The target is a GYF domain-containing protein from unclassified Caudoviricetes.

Target sequence: MKIALDYDGTYTQDPEIWDLFLYNFWQRGHDVRVVTHRHAELDKIEDLPLGTQIIYTDGVAKKWYCEHREPFWVPDIWIDDKPKGILENGPLDMETIQKWRDNGYK

Starting minibinder sequence: QEIYINVNGETISLEEAKELVKSFKKLSKEDKKKVAKEAYKIFKKFKTLDSKQKMFAAVFIIGTAILNFADGNDDDFDFDFD

This is the structural model for those sequences.
């Protein structure tokens, strides 16, 4: 199975439980990856088990991103505290937009 | 904040998934064997499942795993998924 695990509000609620989830599912041959709306250049995830594959969608709807961007990895199951973000772009507030412009992102 | 499981646009909360698994554990030994046998048949070929079967598989596997990890549960309900 291919499983997409959200980071903010999901993994971060109980990292110890989700570390066990990642480890045990990998051992059984499941492909579990973290998929996040975070921007890879602005807000890197630092606290995950070694070897965790991370897909940063840079605020883009997670399903569309996974289908159309490298590594073209489309999960069977999503685990997420904000499942609307699977089909909708993440919230872009003026503070976030300003941070992008200040850092030269388009 | 509630955590959700989503399969093909269908959602269920992780708490509901855990409660469903707990209800299964309250069944008689005979009924548990019947449910586990049918659940295992469904889980063997996830790719070929329809949306309801996929959601049931996801709920059972993920809910069981989370309950076991949270509680150090002595229940050795195995999950296996092809």
């Amino acid at each position: 199975m291919k499983i997409a695990l959200d980071y903010d509000g999901t993994y971060t609620q109980d990292p110890e439980i989700w570390d066990l989830f990642l480890y045990n599912f990998w051992q059984r041959g499941h492909d579990v990856r973290v998929v996040t709306h975070r921007h890879a250049e602005l807000d890197k995830i630092e606290d995950l088990p070694l070897g965790t594959q991370i897909i940063y969608t840079d605020g883009v709807a997670k399903k569309w991103y996974c289908e159309h961007r490298e590594p073209f990895w489309v999960p069977d199951i999503w685990i997420d505290d904000k499942p609307k973000g699977i089909l909708e772009n993440g919230p872009l507030d003026m503070e976030t937009i300003q941070k992008w412009r200040d850092n030269g992102y388009k | 904040q509630e955590i959700y499981i989503n399969v093909n646009g269908e959602t269920i909360s992780l708490e509901e998934a855990k409660e469903l698994v707990k209800s299964f554990k309250k069944l008689s030994k005979e009924d548990k064997k019947k449910v586990a046998k049918e659940a295992y048949k469904i889980f063997k070929k996830f790719k070929t499942l329809d949306s309801k079967q996929k959601m049931f598989a996801a709920v059972f596997i993920i809910g069981t795993a989370i309950l076991n990890f949270a509680d150090g549960n002595d229940d050795d309900f195995d999950f296996d998924f092809d």

All structures and changes in binding described here are computational predictions, not measurements.

## Mutant 1

The binder receives glutamine in place of Tyr4 and glutamate in place of Ile5, both in its first strand. Tyr4 pairs backbones with target Asp80 and rests against Asp81 and Pro83, while Ile5 grazes target Ile77 and Trp78. Under these mutations, interaction is predicted to be strongly disfavoured. No reliable pose emerges, perhaps because the polar replacements weaken the strand's packing.

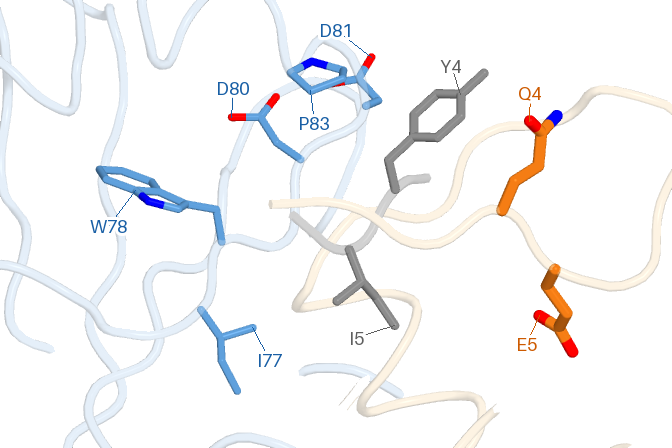
Glutamine and glutamate in place of Tyr4 and Ile5, overlaid on the earlier pose near target Trp78 and Asp80, with old side chains gray, new ones orange and target residues blue. Here and below, any dashes link polar atoms that lie close in one sampled model; some don't hold up in repeat predictions, and the text doesn't count them.

## Mutant 2

This mutant has proline in place of Ile5, valine in place of Ile61 and proline in place of Phe69. In the binder's third helix, Ile61 contacts target Met1 and Phe25, and Phe69 contacts Leu20, Phe21 and Asn24. The mutations yield a binder predicted to grip far less firmly than the starting design, still the current lead. Its placement is uncertain. Proline lacks a backbone amide hydrogen and may disrupt both strand and helix.

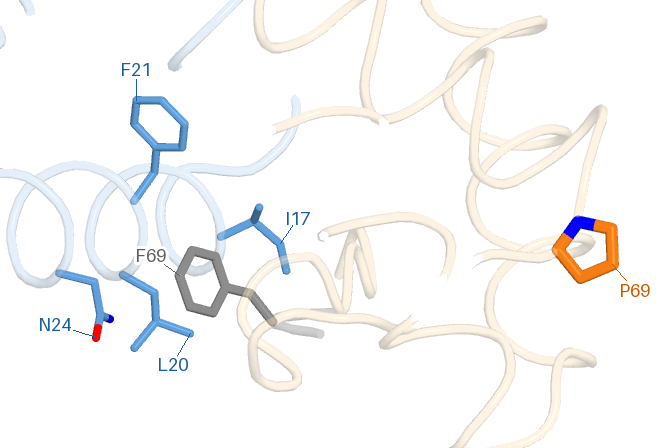
Proline in place of Phe69, overlaid on the earlier pose beside target Leu20, Phe21 and Asn24.

## Mutant 3

The mutations are phenylalanine in place of Tyr4, beside target Asp81 and Pro83, and leucine in place of Ile66, a helical residue touching target Trp18. Judged against the current lead, the predicted hold is neither firmer nor looser. Both replacements keep their contacts, suggesting that the tyrosine hydroxyl is dispensable.

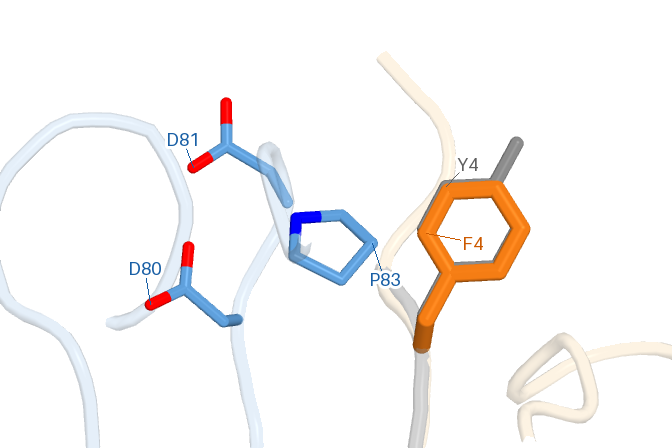
Phenylalanine in place of Tyr4, near target Asp80, Asp81 and Pro83.

## Mutant 4

Here the binder has threonine in place of Ile3, valine in place of Ile66 and tryptophan in place of Phe69. Ile3, in the N-terminal loop, lies against target Thr10, Gln13 and Trp18; the others touch Trp18 and the Leu20–Asn24 stretch, respectively. The mutant shows much poorer predicted binding, with no dependable pose. Threonine may be too polar or tryptophan too bulky, but their effects cannot be separated.

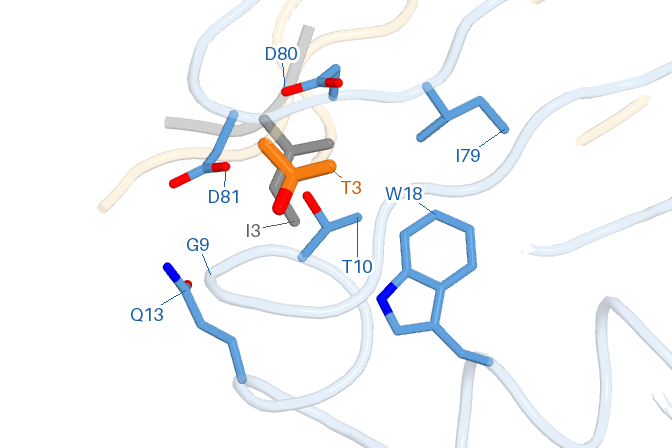
Threonine in place of Ile3, near target Thr10, Gln13 and Trp18.

## Mutant 5

This mutant combines leucine in place of Ile3, asparagine in place of Phe46 and alanine in place of Ile61. Binder Phe46, in a loop, contacts target Met1, Asp76 and Ile77, while Ile3 reaches Trp18 and Ile61 reaches Phe25. In short, predicted binding is far worse. The pose is unresolved, plausibly because asparagine and alanine strip away the nonpolar surface that covers target Met1.

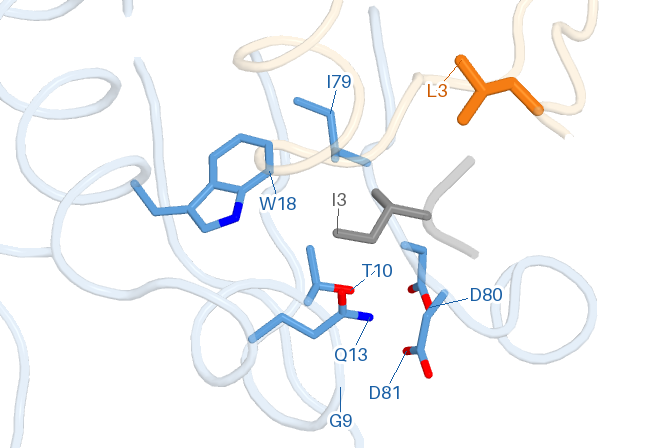
Leucine in place of Ile3, overlaid on the earlier pose near target Thr10, Gln13 and Trp18.

## Mutant 6

The mutations are histidine in place of Gln1, tryptophan in place of Asn6 and threonine in place of Ile66. Gln1 contacts target Gln13 and Asp81, Asn6 pairs backbones with Trp78 and touches Ile86, and Ile66 meets Trp18. Interaction is predicted to be essentially unaffected. Binder Trp6 keeps the pairing and also reaches target Lys63 and Leu87, and Thr66 still meets Trp18. Position 1 loses target Asp81 and binder Ile62 loses Ile77, so gains and losses may cancel.

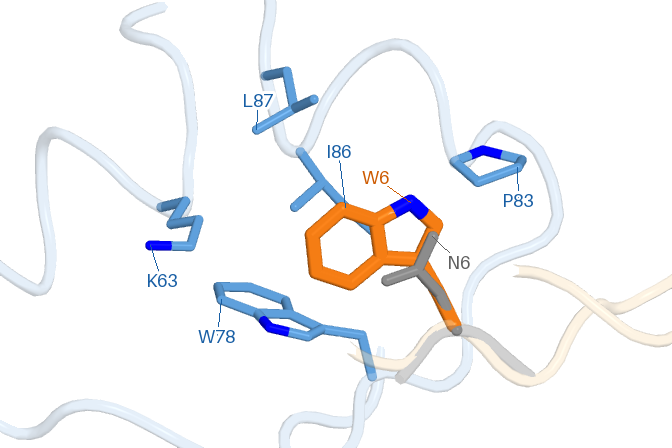
Tryptophan in place of Asn6, near target Lys63, Trp78, Ile86 and Leu87.

## Mutant 7

The third helix receives methionine in place of Ile62, which contacts target Phe21, Ile77 and Ile79, and valine in place of Phe69, which contacts Leu20, Phe21 and Asn24. The resulting binder is expected to grip much less firmly than the current lead. Met62 trades target Ile77 for Phe25, binder Phe46 also loses Ile77, and Val69 reaches only Ile17 and Leu20. Thinner coverage of this hydrophobic face is a likely cause.

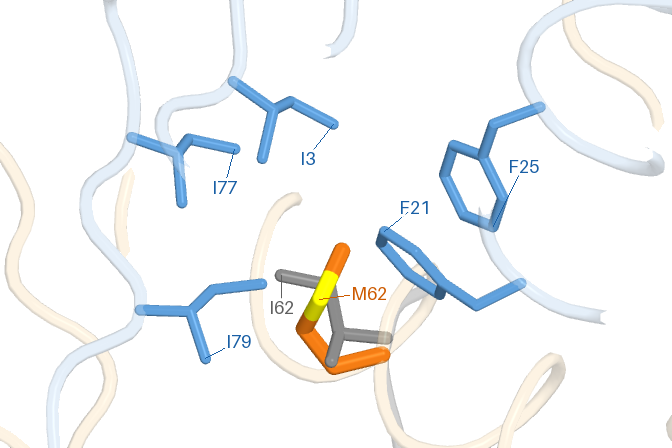
Methionine in place of Ile62, near target Phe21, Phe25, Ile77 and Ile79.

## Mutant 8

This mutant has leucine in place of Ile3, beside target Thr10, Gln13 and Trp18, and arginine in place of Phe79, a tail residue that brushes target Arg28. Against the current lead, its modelled hold is far looser. Leu3 keeps its neighbours and adds target Asp81, but Arg79 finds no stable partner. Binder Leu14 loses target Trp18, and binder Phe81 loses His30. Altered packing near Trp18 or repulsion from Arg28 could be responsible.

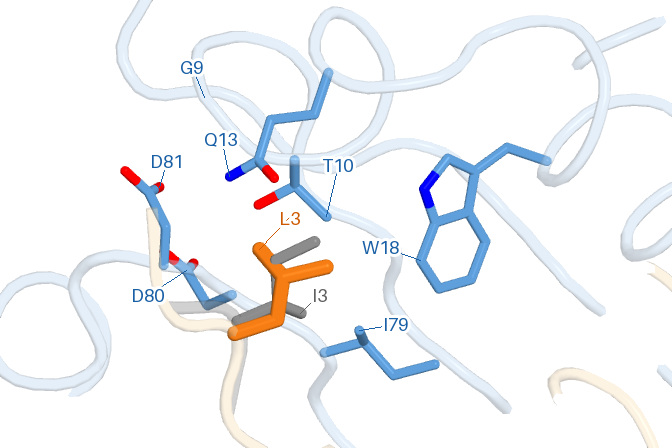
Leucine in place of Ile3, near target Thr10, Gln13, Trp18 and Asp81.

## Mutant 9

The binder receives glutamine in place of Asn6, tryptophan in place of Phe46 and methionine in place of Ile61. The original residues contact target Trp78 and Ile86; Met1, Asp76 and Ile77; and Met1 and Phe25, respectively. The mutant shows better predicted binding and becomes the current lead. Trp46 preserves the aromatic packing and adds a hydrogen bond to target Asp76, a plausible but unisolated contribution. Gln6 retains the backbone pairing and Met61 touches Phe25. Binder Asp78 now touches target Arg28 and hydrogen-bonds to His30, which binder Phe81 leaves.

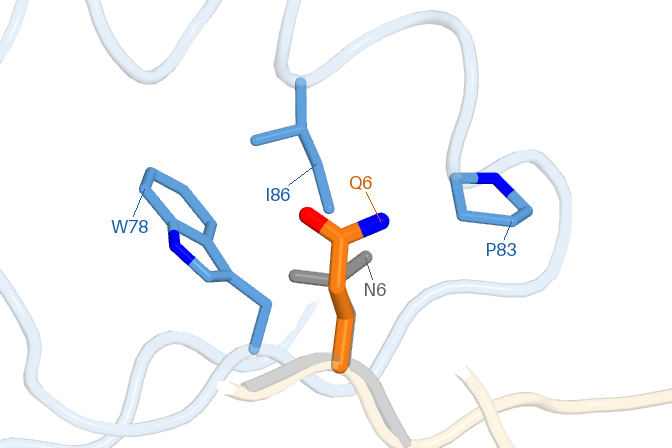
Glutamine in place of Asn6, near target Trp78, Pro83 and Ile86.

## Mutant 10

The mutations are valine in place of Ile5, valine in place of Gln6 and isoleucine in place of Trp46. The strand residues run alongside target Ile77 and Trp78, while Trp46 contacts Met1, Asp76 and Ile77. Interaction is predicted to be disfavoured. The valines preserve the strand's contacts, but Ile46 makes no lasting contact, pointing to a need for a larger ring there. Binder Ile3 also loses target Trp18, and binder Asp78 its bond to His30.

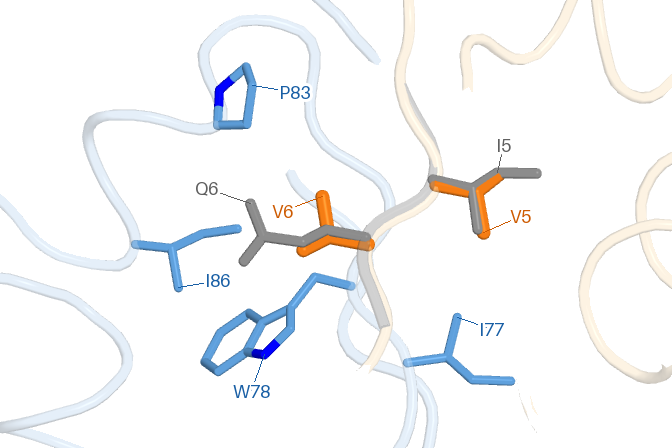
Valines in place of Gln6 and Ile5, near target Ile77, Trp78 and Ile86.

## Mutant 11

This mutant carries arginine in place of Tyr4, tryptophan in place of Ile66 and glutamate in place of Phe69. These positions face target Asp81 and Pro83, Trp18, and the Leu20–Asn24 stretch, respectively. The mutations yield a much weaker predicted grip than the current lead's. Arg4 loses target Asp81 and Glu69 retains only Leu20, although Trp66 adds Ile17 and binder Asp78 forms a salt bridge with Arg28. A charge at position 69 probably suits this nonpolar surface poorly.

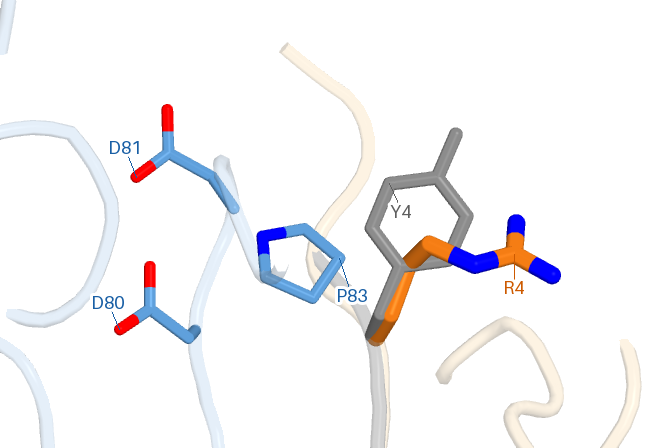
Arginine in place of Tyr4, near target Asp80, Asp81 and Pro83.

## Mutant 12

The binder has asparagine in place of Gln1, which hydrogen-bonds to target Gln13 and Asp81, and tyrosine in place of Phe43, a loop residue without steady target contact. Judged against the current lead, the predicted hold is looser. Asn1 keeps the hydrogen bonds but not the packing against Asp81, Tyr43 remains unengaged, and binder Asp78 loses its bond to target His30. These small shifts do not clearly explain the result.

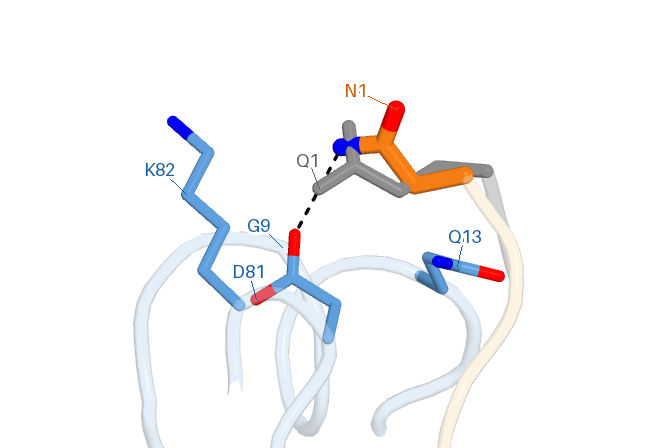
Asparagine in place of Gln1, near target Gln13 and Asp81.

## Mutant 13

The mutations are lysine in place of Tyr40, in the binder's second helix, and phenylalanine in place of Asp76, in its tail. Neither original residue consistently touches the target. The mutant shows better computed binding and becomes the current lead. Phe76 lies against target Asn24, Phe25 and Arg28, with a backbone hydrogen bond to Arg28, while binder Phe77 leaves Phe25 and Arg28. Binder Asp75 gains a salt bridge with Arg28. Because Lys40 makes no stable contact, the rearranged tail is the likelier explanation.

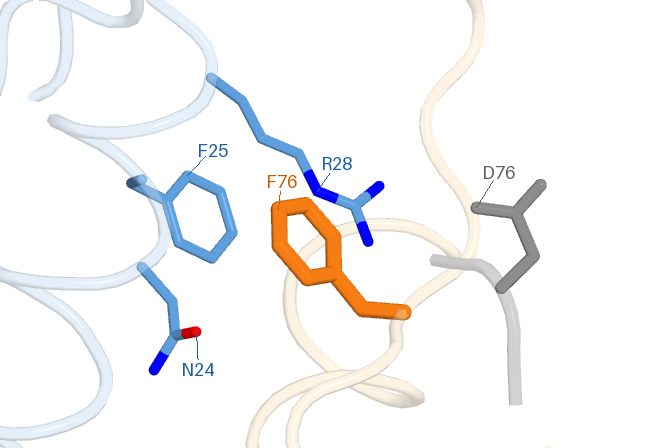
Phenylalanine in place of binder Asp76, near target Asn24, Phe25 and Arg28.

## Mutant 14

This mutant has asparagine in place of Gln1, beside target Gln13 and Asp81, and valine in place of Ile66, beside Trp18. In a word, the predicted effect is neutral. Both replacements keep their partners, while binder Ala65 gains target Phe21 and binder Ile3 loses Trp18. Slightly shorter side chains appear tolerable at these positions in this design.

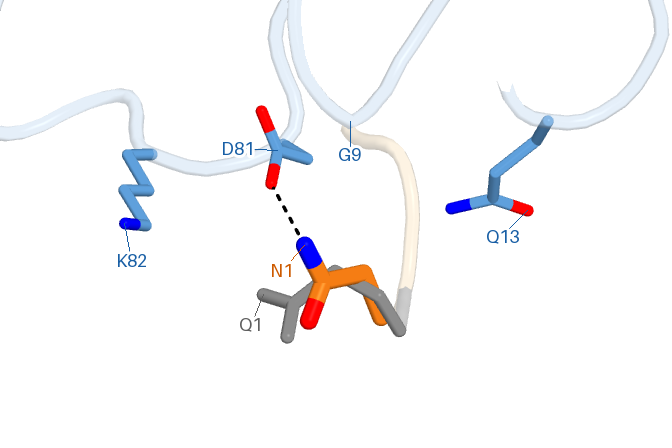
Asparagine in place of Gln1, near target Gln13, Asp81 and Lys82.

## Mutant 15

The binder receives asparagine in place of Gln6, glutamate in place of Asp31 and leucine in place of Phe69. Gln6 contacts target Trp78 and Ile86, Asp31 has no steady partner, and Phe69 contacts Leu20, Phe21 and Asn24. Interaction is expected to be about unchanged. Leu69 retains these neighbours, suggesting that reach matters more than aromaticity, and Asn6 maintains the strand pairing. Target Arg28 exchanges its salt bridge with binder Asp75 for a backbone hydrogen bond from Asp74.

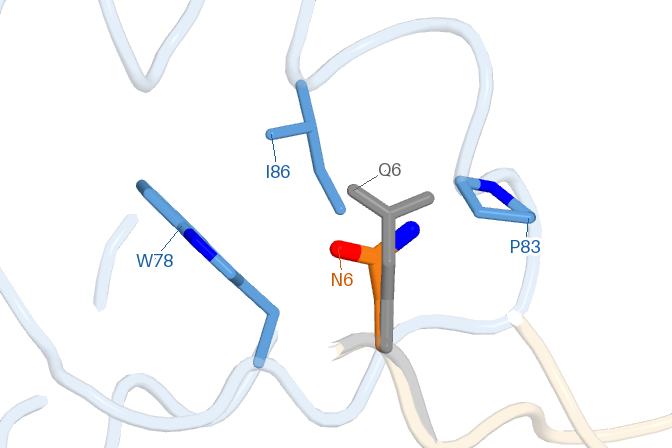
Asparagine in place of Gln6, near target Trp78, Pro83 and Ile86.

## Mutant 16

The mutations are isoleucine in place of Phe69, which contacts target Leu20, Phe21 and Asn24, and leucine in place of Phe76, which contacts Asn24, Phe25 and Arg28. They yield a binder predicted to grip less firmly than the current lead. Ile69 trades target Asn24 for Ile17, Leu76 retains only Asn24, and the tail loses its polar links to Arg28 and His30. Leucine may anchor the tail poorly, and β-branched isoleucine may fit less well at position 69.

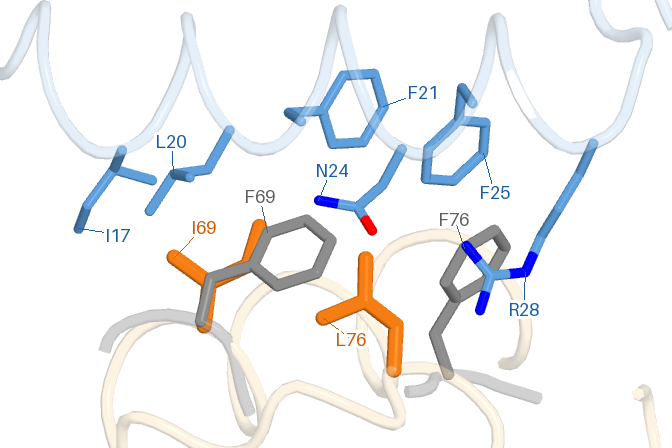
Isoleucine and leucine in place of Phe69 and Phe76, near target Leu20, Phe21, Asn24, Phe25 and Arg28.

## Final design

Mutant 13 is the best design overall, with a confidently modelled interface and far better predicted binding than the starting design. It carries forward Gln6, Trp46 and Met61 from mutant 9 and adds Lys40 and Phe76.

Final sequence: QEIYIQVNGETISLEEAKELVKSFKKLSKEDKKKVAKEAKKIFKKWKTLDSKQKMFAAVFMIGTAILNFADGNDDFFDFDFD

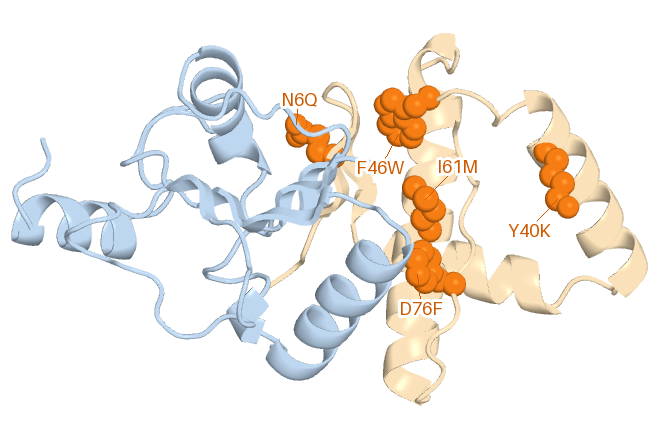
The final complex, with the target pale blue, the binder pale orange and side chains that differ from the start as orange spheres.

## What the target prefers

The predictions favour a binder strand that pairs through positions 4 and 6 with target Asp80 and Trp78. Tyrosine or phenylalanine suits position 4, whereas position 6 accepts varied side chains. Hydrophobic packing surrounds this strand: binder Ile3 against target Trp18, Ile62 against Phe21 and Ile79, and phenylalanine or leucine at 69 against Leu20, Phe21 and Asn24. Position 66 tolerates several medium-sized residues. A large aromatic at 46, with tryptophan able to hydrogen-bond to target Asp76, covers Met1 and Ile77. In the tail, Phe76 covers target Phe25, while nearby aspartates engage Arg28 and His30.

Because every mutant combines mutations, the cautions are inferences. The predictions argue against proline in the strand or third helix, replacing Ile3, shrinking position 46 or 76, and placing charged or β-branched residues at 69.